The target was the bacterial small ribosomal subunit protein bS20.

Target sequence: MATHKSAMKRARQNERRRLRNKSIRTRVKNVIKKVRLAVERKSLEEAQQALQEAIPVIDKAASKGVLHKRNAARKISRLTRKVNQLAASQSS

Starting minibinder sequence: SREAYIAALAFKMDVILDLADDDAEAIREVREQFGREDIRAVYRWAGERPEQADLQRMLRRVLQ

The predicted pose of the binder on its target:
């Protein structure tokens, strides 16, 4: 069996990683909500700025292993599509 | 109006889809938070709108 000290060290490292990952997930959720709110307000400029802020946050979450790369790409694609649809609706 | 009500539901469901870590979580949360009649209404509403194709696709899975 692993030593008692080795098991305790792994447990502490796992807890630190869990808290970091939760913090990163919370930031991802916040930037997504900001884009959604701007789209709901029909404010294209605000939505575009929020999208530009959201993309690097989501990408960083993927590079840190908090999100799978495919899921991060899905999130960025969905947000980009929403902002583009808003832009198209305001061109009419 | 009923159209405005359905559009508001669609917005809430889309937020859940965007926030979820994966599709399985998104499907569970939509099933838990909304009545099946409302989900069907949004599904039909989204099917009439090409820009809502992603929402429609996800709600098809929710209804399965």
């Amino acid at each position: 069996m692993a030593t008692h000290k080795s098991a305790m060290k792994r447990a502490r490292q796992n807890e630190r990683r869990r808290l970091r990952n939760k913090s990163i997930r919370t930031r991802v959720k916040n930037v997504i909500k900001k884009v959604r709110l701007a789209v709901e307000r029909k404010s294209l400029e605000e939505a575009q700025q929020a999208l530009q802020e959201a993309i690097p946050v989501i990408d960083k979450a993927a590079s840190k292993g908090v999100l799978h790369k495919r899921n991060a790409a899905r999130k960025i694609s969905r947000l980009t599509r929403k902002v583009n649809q808003l832009a198209a609706s305001q061109s009419s | 109006s009923r159209e405005a009500y359905i559009a508001a539901l669609a917005f809430k469901m889309d937020v859940i889809l965007d926030l979820a870590d994966d599709d399985a979580e998104a499907i569970r949360e939509v099933r838990e938070q909304f009545g099946r009649e409302d989900i069907r209404a949004v599904y039909r509403w989204a099917g009439e709108r090409p820009e809502q194709a992603d929402l429609q696709r996800m709600l098809r899975r929710v209804l399965q």

Every structure and outcome described here was computed from models of the binder with its target, and none was measured.

## Step 1: D18V+D21Q

In the starting design, which served as the first baseline, binder D18 on helix 1 rested against target I32 and formed salt bridges with R36, R78 and K82. Binder D21, in the following loop, paired with target R25. Swapping them for valine and glutamine was predicted to destabilize the complex, and the variant had no reliable binding pose. Removing negative charge beside so many basic side chains was the likely cause, though the effects of the two swaps could not be separated.

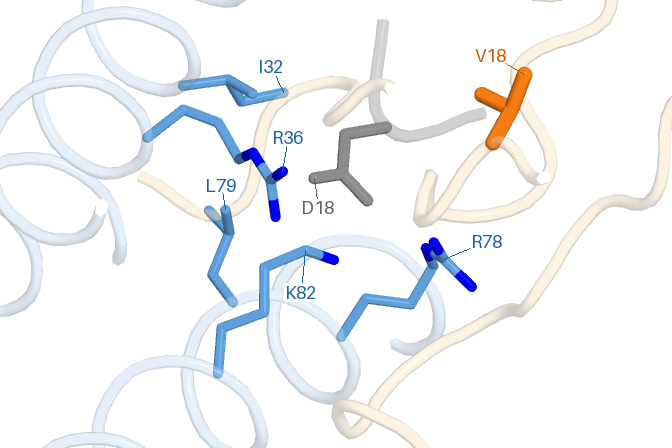
D18V laid onto the earlier pose near target I32, R36, R78 and K82, with the old side chain gray, the new one orange and target residues blue. Dashes in these pictures mark polar contacts in a single prediction; only those that persist from model to model count as bonds in the text.

## Step 2: A20L+D21E

Both swaps fell in the binder loop after helix 1, where A20 made a backbone hydrogen bond to target K75 and D21 bridged to target R25. The prediction was a less stable complex, with no dependable placement of the binder. Glutamate preserved the charge, so the loop may have been sensitive to size, either the bulk of leucine or the longer acid.

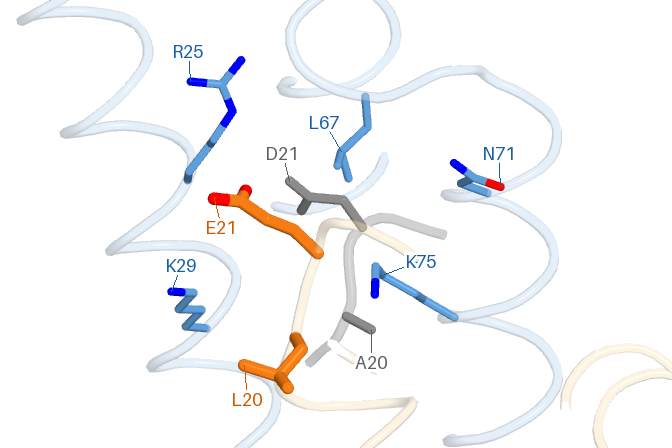
A20L+D21E with target R25, K29, L67, N71 and K75.

## Step 3: D18K

This swap reversed the charge of binder D18, the partner of target R36, R78 and K82. Lysine was predicted to destabilize the complex. No convincing pose emerged, plausibly because a positive side chain would be repelled by the same cluster that had attracted the aspartate.

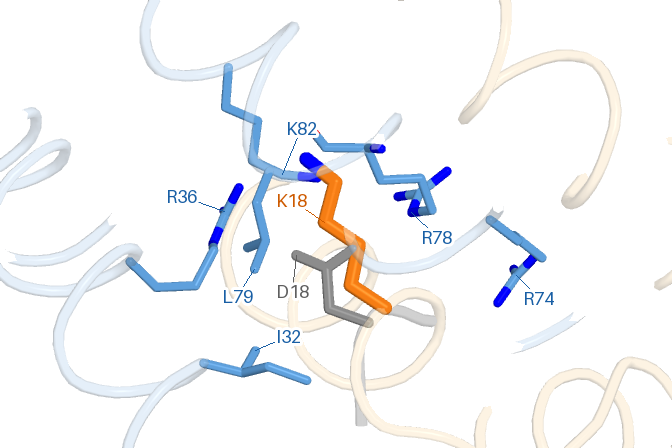
D18K laid onto the earlier pose, among target I32, R36, R74, R78 and K82.

## Step 4: F11Y

Binder F11, on helix 1, lay against target R36 and E40, and tyrosine added a hydroxyl to its ring. Predicted stability was essentially unchanged, and the baseline kept phenylalanine. The binder adopted a different pose, however, in which Y11 only grazed target N21 and R25. The similar outcome therefore did not show that tyrosine could do the same job as phenylalanine.

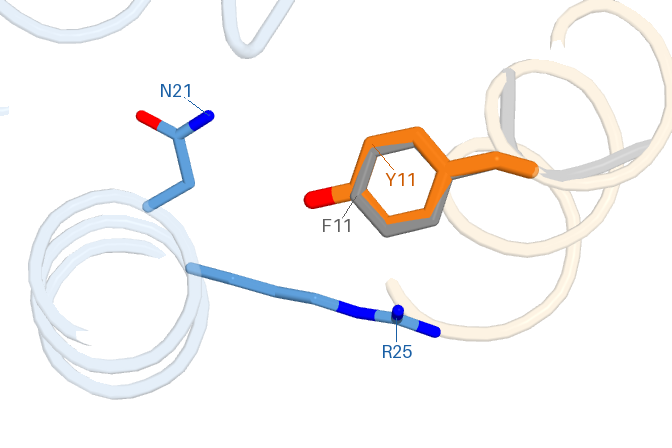
F11Y near target N21 and R25, with the old binder laid onto the new pose.

## Step 5: D18Y

A large, neutral ring replaced binder D18, which had touched target I32 and paired with the neighboring basic side chains. The swap was predicted to destabilize the complex and left the binding mode unresolved. Tyrosine can stack against arginine, but it probably could not make up for the lost salt bridges and may also have crowded the site.

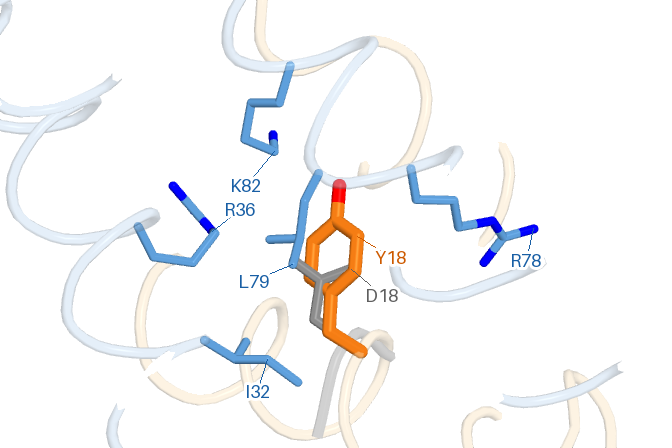
D18Y with target I32, R36, R78, L79 and K82.

## Step 6: D14Y

Binder D14 sat one helical turn before D18, leaning on target R36 and K82 and forming salt bridges with R36 and R78. With tyrosine in its place, the modeled complex was destabilized. The variant could not be placed with confidence, which suggested that the target's basic cluster favored an acid at this position too.

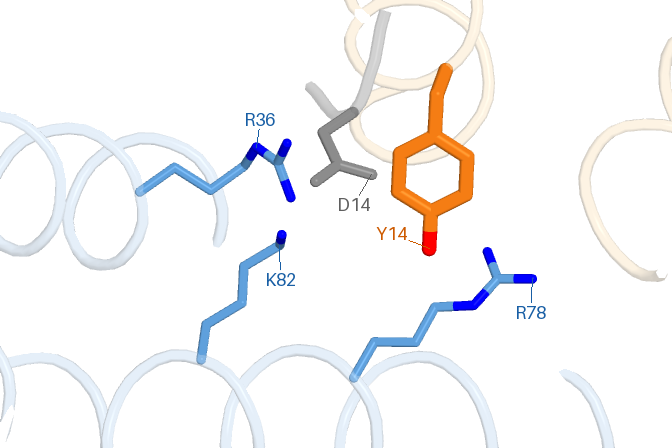
D14Y with target R36, R78 and K82.

## Step 7: D18N+D54E

Asparagine kept roughly the shape of binder D18 but removed the charge that engaged target R36, R78 and K82. Glutamate lengthened binder D54, the helix 4 partner of target R81. Together the swaps were predicted to destabilize the complex, and no trustworthy pose was found. Given the earlier results at position 18, the lost charge was the likelier cause, but this pair could not establish that.

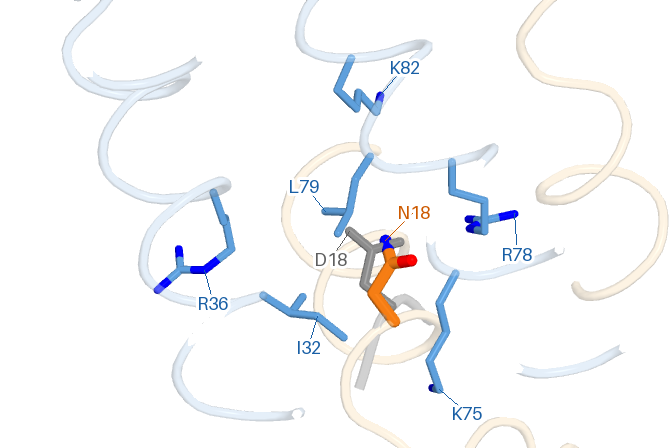
D18N with target I32, R36, K75, R78 and K82.

## Step 8: D14E

Binder D14, salt-bridged to target R36 and R78 and in contact with K82, was extended by one methylene group. This swap was predicted to stabilize the complex, and it entered the baseline. E14 retained the salt bridges and the packing against R36, and it now formed a salt bridge with K82 as well. The extra reach probably brought the carboxylate closer to the lysine's charged tip.

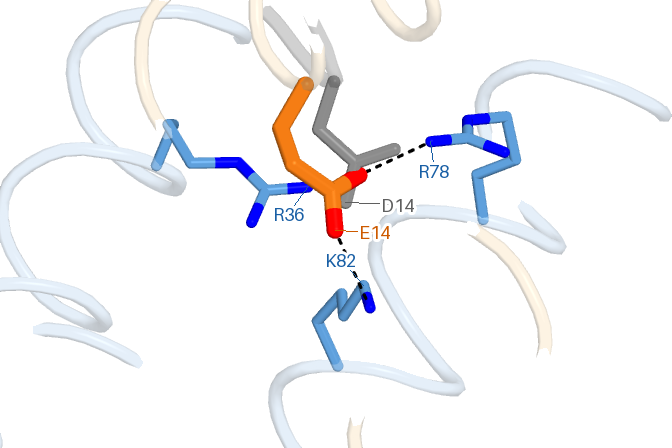
D14E with target R36, R78 and K82.

## Step 9: E14S+A26E

Serine replaced binder E14, which paired with target R36, R78 and K82, while glutamate replaced A26, a helix 2 residue that only brushed target R74. A large destabilization was predicted, and the binder had no well-defined pose. Its net charge was unchanged, so the placement of the acids appeared to matter. Losing the E14 salt bridges was a plausible cause, although A26E may have contributed.

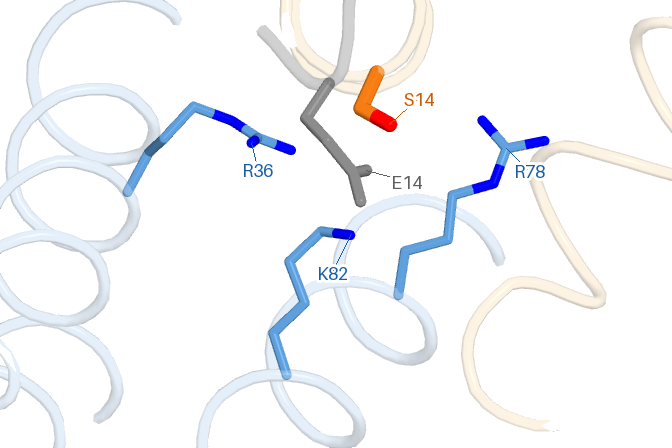
E14S with target R36, R78 and K82.

## Step 10: G35S+D54E

Binder G35 lay in a loop with no consistent target contact, and D54 on helix 4 both touched and formed a salt bridge with target R81. The pair of swaps was predicted to stabilize the complex, so both joined E14 in the baseline. S35 likewise made no lasting contact, whereas E54 bridged to target R78 as well as R81. The longer acid offered the more obvious explanation, but this step alone could not assign the credit.

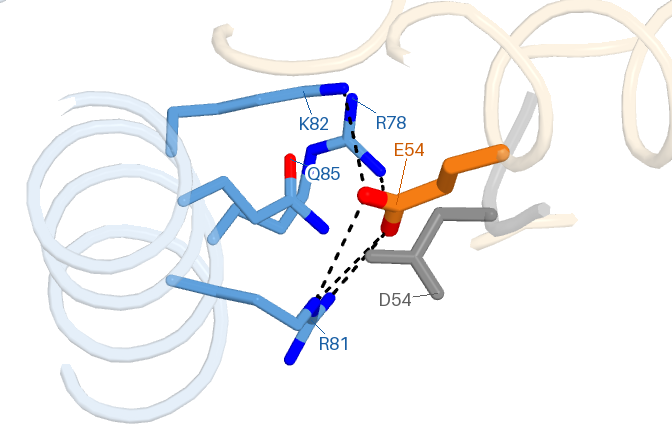
D54E with target R78, R81, K82 and Q85.

## Step 11: D18E

In the updated baseline, binder D18 touched target I32, paired with R36 and R78, and made a backbone hydrogen bond to K75. Lengthening it to glutamate was predicted to destabilize the complex severely, with no credible pose remaining. Charge alone was evidently not enough here. Aspartate may already have sat at a suitable distance from its partners, leaving little room for a longer chain.

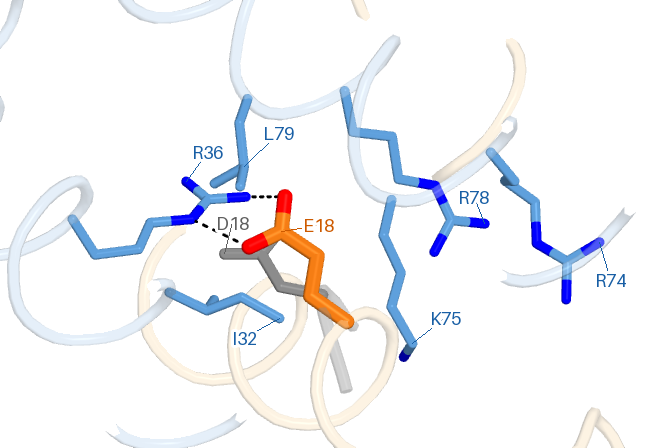
D18E with target I32, R36, R74, K75 and R78.

## Step 12: E54W

Tryptophan took the place of binder E54, the acid that linked helix 4 to target R78 and R81. The complex was predicted to be much less stable, and the binder's position became uncertain. The indole could form no salt bridges, and any stacking against the arginines was presumably a poor substitute.

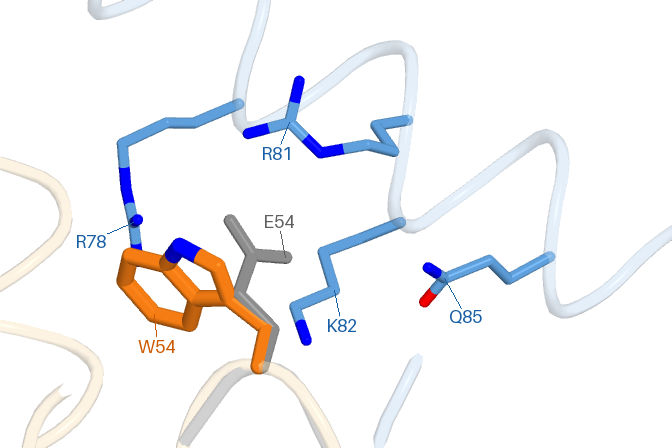
E54W laid onto the earlier pose, beside target R78, R81, K82 and Q85.

## Step 13: L17Q+E54Y

Binder L17, on helix 1, made a backbone hydrogen bond to target R74, and binder E54 paired with target R78 and R81. Swapping in glutamine and tyrosine was predicted to destabilize the complex.

The pose shifted. Q17 lay against target R78 and made a backbone hydrogen bond to it, while Y54 hydrogen-bonded to target S77 and rested on R78 and R81. Binder D18, L19 and D21 gained contacts with target R36, K33 and R25, respectively, but binder F11 and E14 lost their packing against R36, and F11 also left target L37. The new contacts apparently did not offset these losses and the missing salt bridges at position 54, though neither swap could be blamed alone.

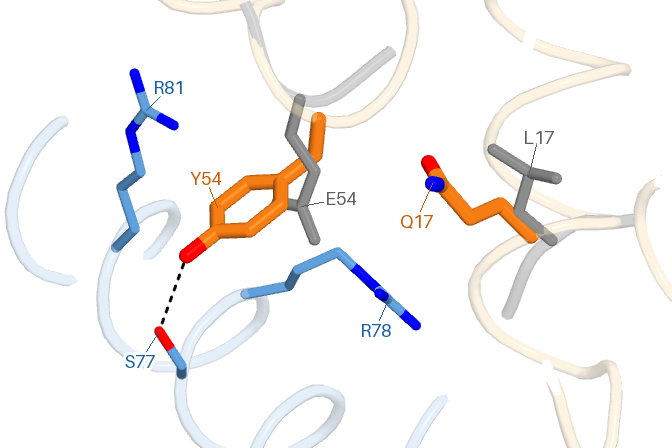
L17Q+E54Y with target S77, R78 and R81, the old binder laid onto the new pose.

## Step 14: E54D

This swap returned binder E54, the partner of target R78 and R81, to its original aspartate while leaving S35 in place. It was predicted to destabilize the complex strongly. D54 still touched and paired with R81, but the salt bridge to R78 was gone. With position 54 now isolated, the result supported the inference that glutamate's reach had driven the gain in step 10.

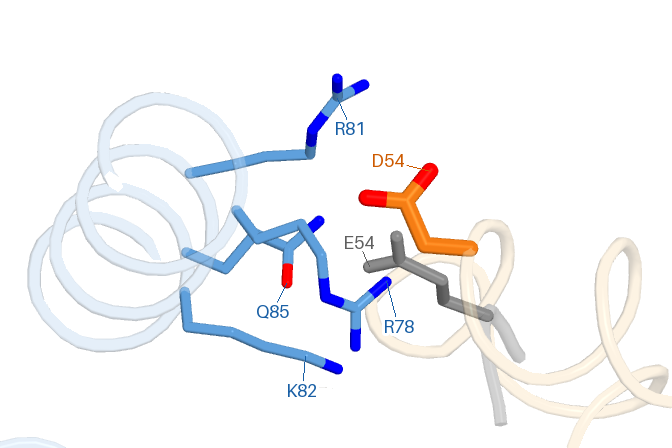
E54D with target R78, R81, K82 and Q85.

## Step 15: V15E

Binder V15, a small hydrophobic residue on helix 1, sat against target K33. Glutamate here was predicted to stabilize the complex greatly, and the swap was carried into the baseline.

E15 lay along target R36 and formed a salt bridge with it. Nearby, binder F11 gained a backbone hydrogen bond to R36 and lost contact with target L37, while binder D18 gained packing against target R36 and K82. Binder E14 gave up its contacts with R36. The benefit probably came from adding an acid to this basic patch and sharing out the partners, with E15 taking R36 and E14 keeping K82.

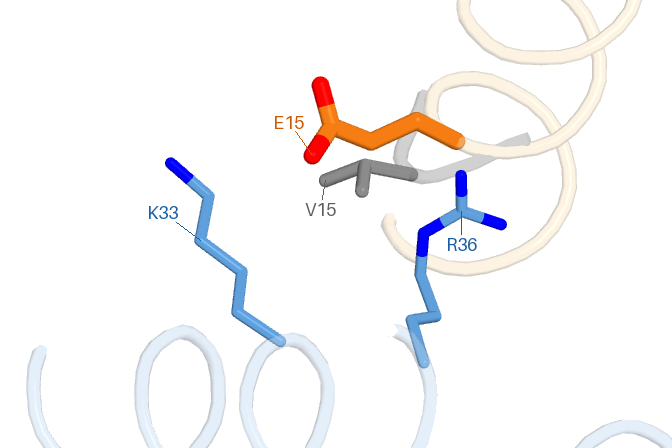
V15E with target K33 and R36.

## Step 16: E15D

Binder E15, which lay against and paired with target R36, was shortened to aspartate. The prediction was a sharp loss of stability. D15 nevertheless made the same kinds of contact with R36, so the contacts did not explain the result. Poorer salt-bridge geometry and aspartate's weaker tendency to form a helix were both possible reasons.

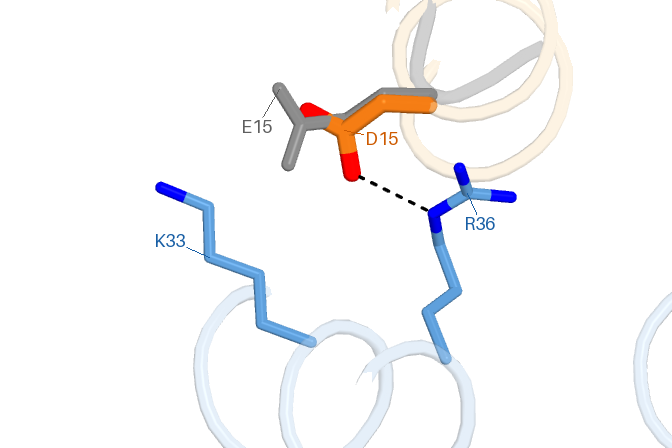
E15D with target K33 and R36.

## Step 17: F11E

Glutamate replaced binder F11, which rested on target R36 and E40 and made a backbone hydrogen bond to R36. This was predicted to destabilize the complex. E11 formed its own salt bridge with R36, but binder E15 lost its bridge to that arginine. Contacts also rearranged farther along the binder, where D18 lost packing against target K82 and took over from L19 in hydrogen bonding to target K75. The added acid may simply have competed with E15, while giving up the ring's packing and bringing negative charge near target E40.

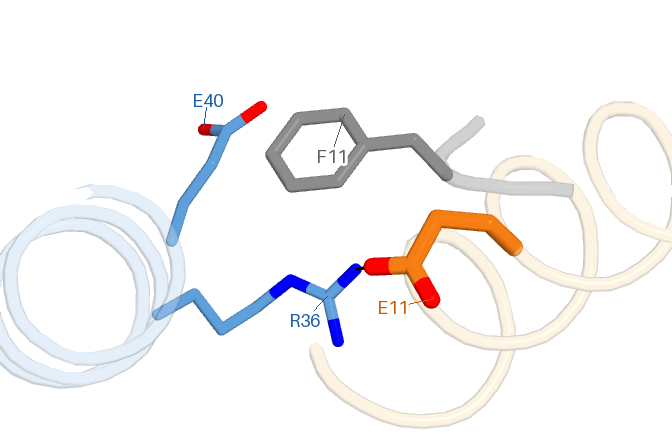
F11E with target R36 and E40.

## Step 18: D18E alongside E15

With E15 in the baseline, binder D18 pressed against target R36 and K82 and formed salt bridges with R36, R78 and K82. Glutamate was predicted to destabilize this complex heavily, as it had in step 11.

This time a pose was available. E18 touched target R36 and R78 and made a backbone hydrogen bond to K75, but kept only the salt bridge to R78. Binder L17 lost its packing against R78, and binder D21 lost its contacts with target N71 and K75. The longer side chain seemed to misplace its own charge and disturb the adjoining loop.

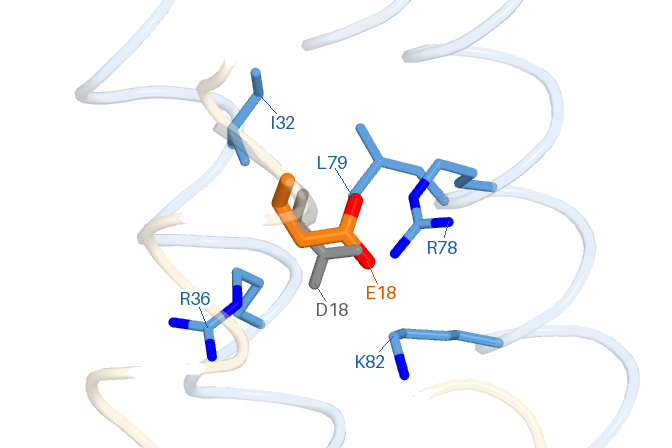
D18E with target I32, R36, R78, L79 and K82.

## Step 19: F11H+D21Y

Binder F11 lay against target R36 and E40, while loop residue D21 paired with target R25 and K75 and touched N71. Histidine and tyrosine at these positions were predicted to destabilize the complex by a wide margin.

H11 hydrogen-bonded to target E40, and Y21 rested on target R25 and L67 with a hydrogen bond to the backbone of V66. The salt bridges at position 21 disappeared, as did the one between binder E15 and target R36. Those losses probably outweighed the gains, which included a bridge from binder E54 to target R74, but each swap's share remained unknown.

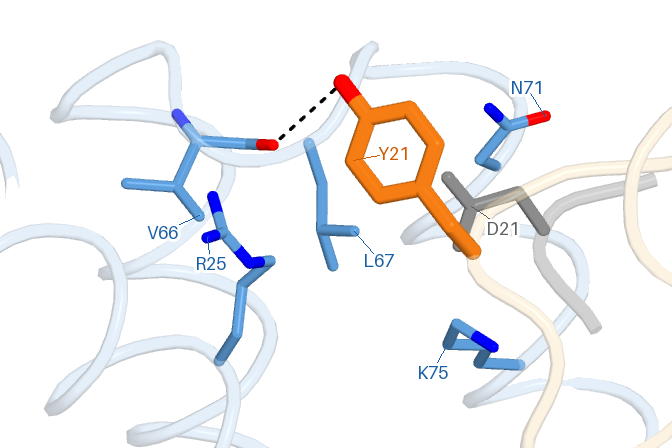
D21Y with target R25, V66, L67, N71 and K75.

## The resulting design and what the target favored

The best design carried D14E+V15E+G35S+D54E. It had a confidently modeled interface and was predicted to form a far more stable complex than the starting binder.

Final sequence: SREAYIAALAFKMEEILDLADDDAEAIREVREQFSREDIRAVYRWAGERPEQAELQRMLRRVLQ

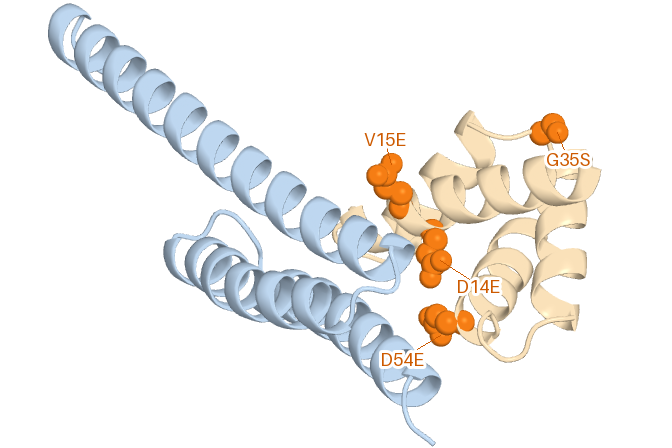
The whole final complex, with the target pale blue, the binder pale orange and the side chains from D14E+V15E+G35S+D54E as orange spheres.

The predictions favored acids of particular lengths facing the target's basic helices. On binder helix 1, that meant glutamate at position 14 for target K82, glutamate at 15 for R36, and aspartate at 18 for R36, R78 and K82. On helix 4, it meant glutamate at 54, long enough to reach target R78.

Around these positions, binder F11 supplied aromatic packing against target R36 and E40, and binder L19 supplied hydrophobic contact with target K29 and I32. Backbone hydrogen bonds tied binder L17, L19 and A20 to the patch formed by target R74, K75 and R78. Binder D21 paired with target R25 and K75, and binder D23 with target R74. The case for those two aspartates was less direct, since D21 was never swapped alone and D23 was never swapped at all. Binder S35 had no demonstrated role.

The predictions disfavored every replacement tried for binder D18, even glutamate, along with shorter acids at 14, 15 or 54 and aromatic rings at 14 or 54. They also disfavored an extra acid at 11, where it appeared to compete for a target arginine that already had partners.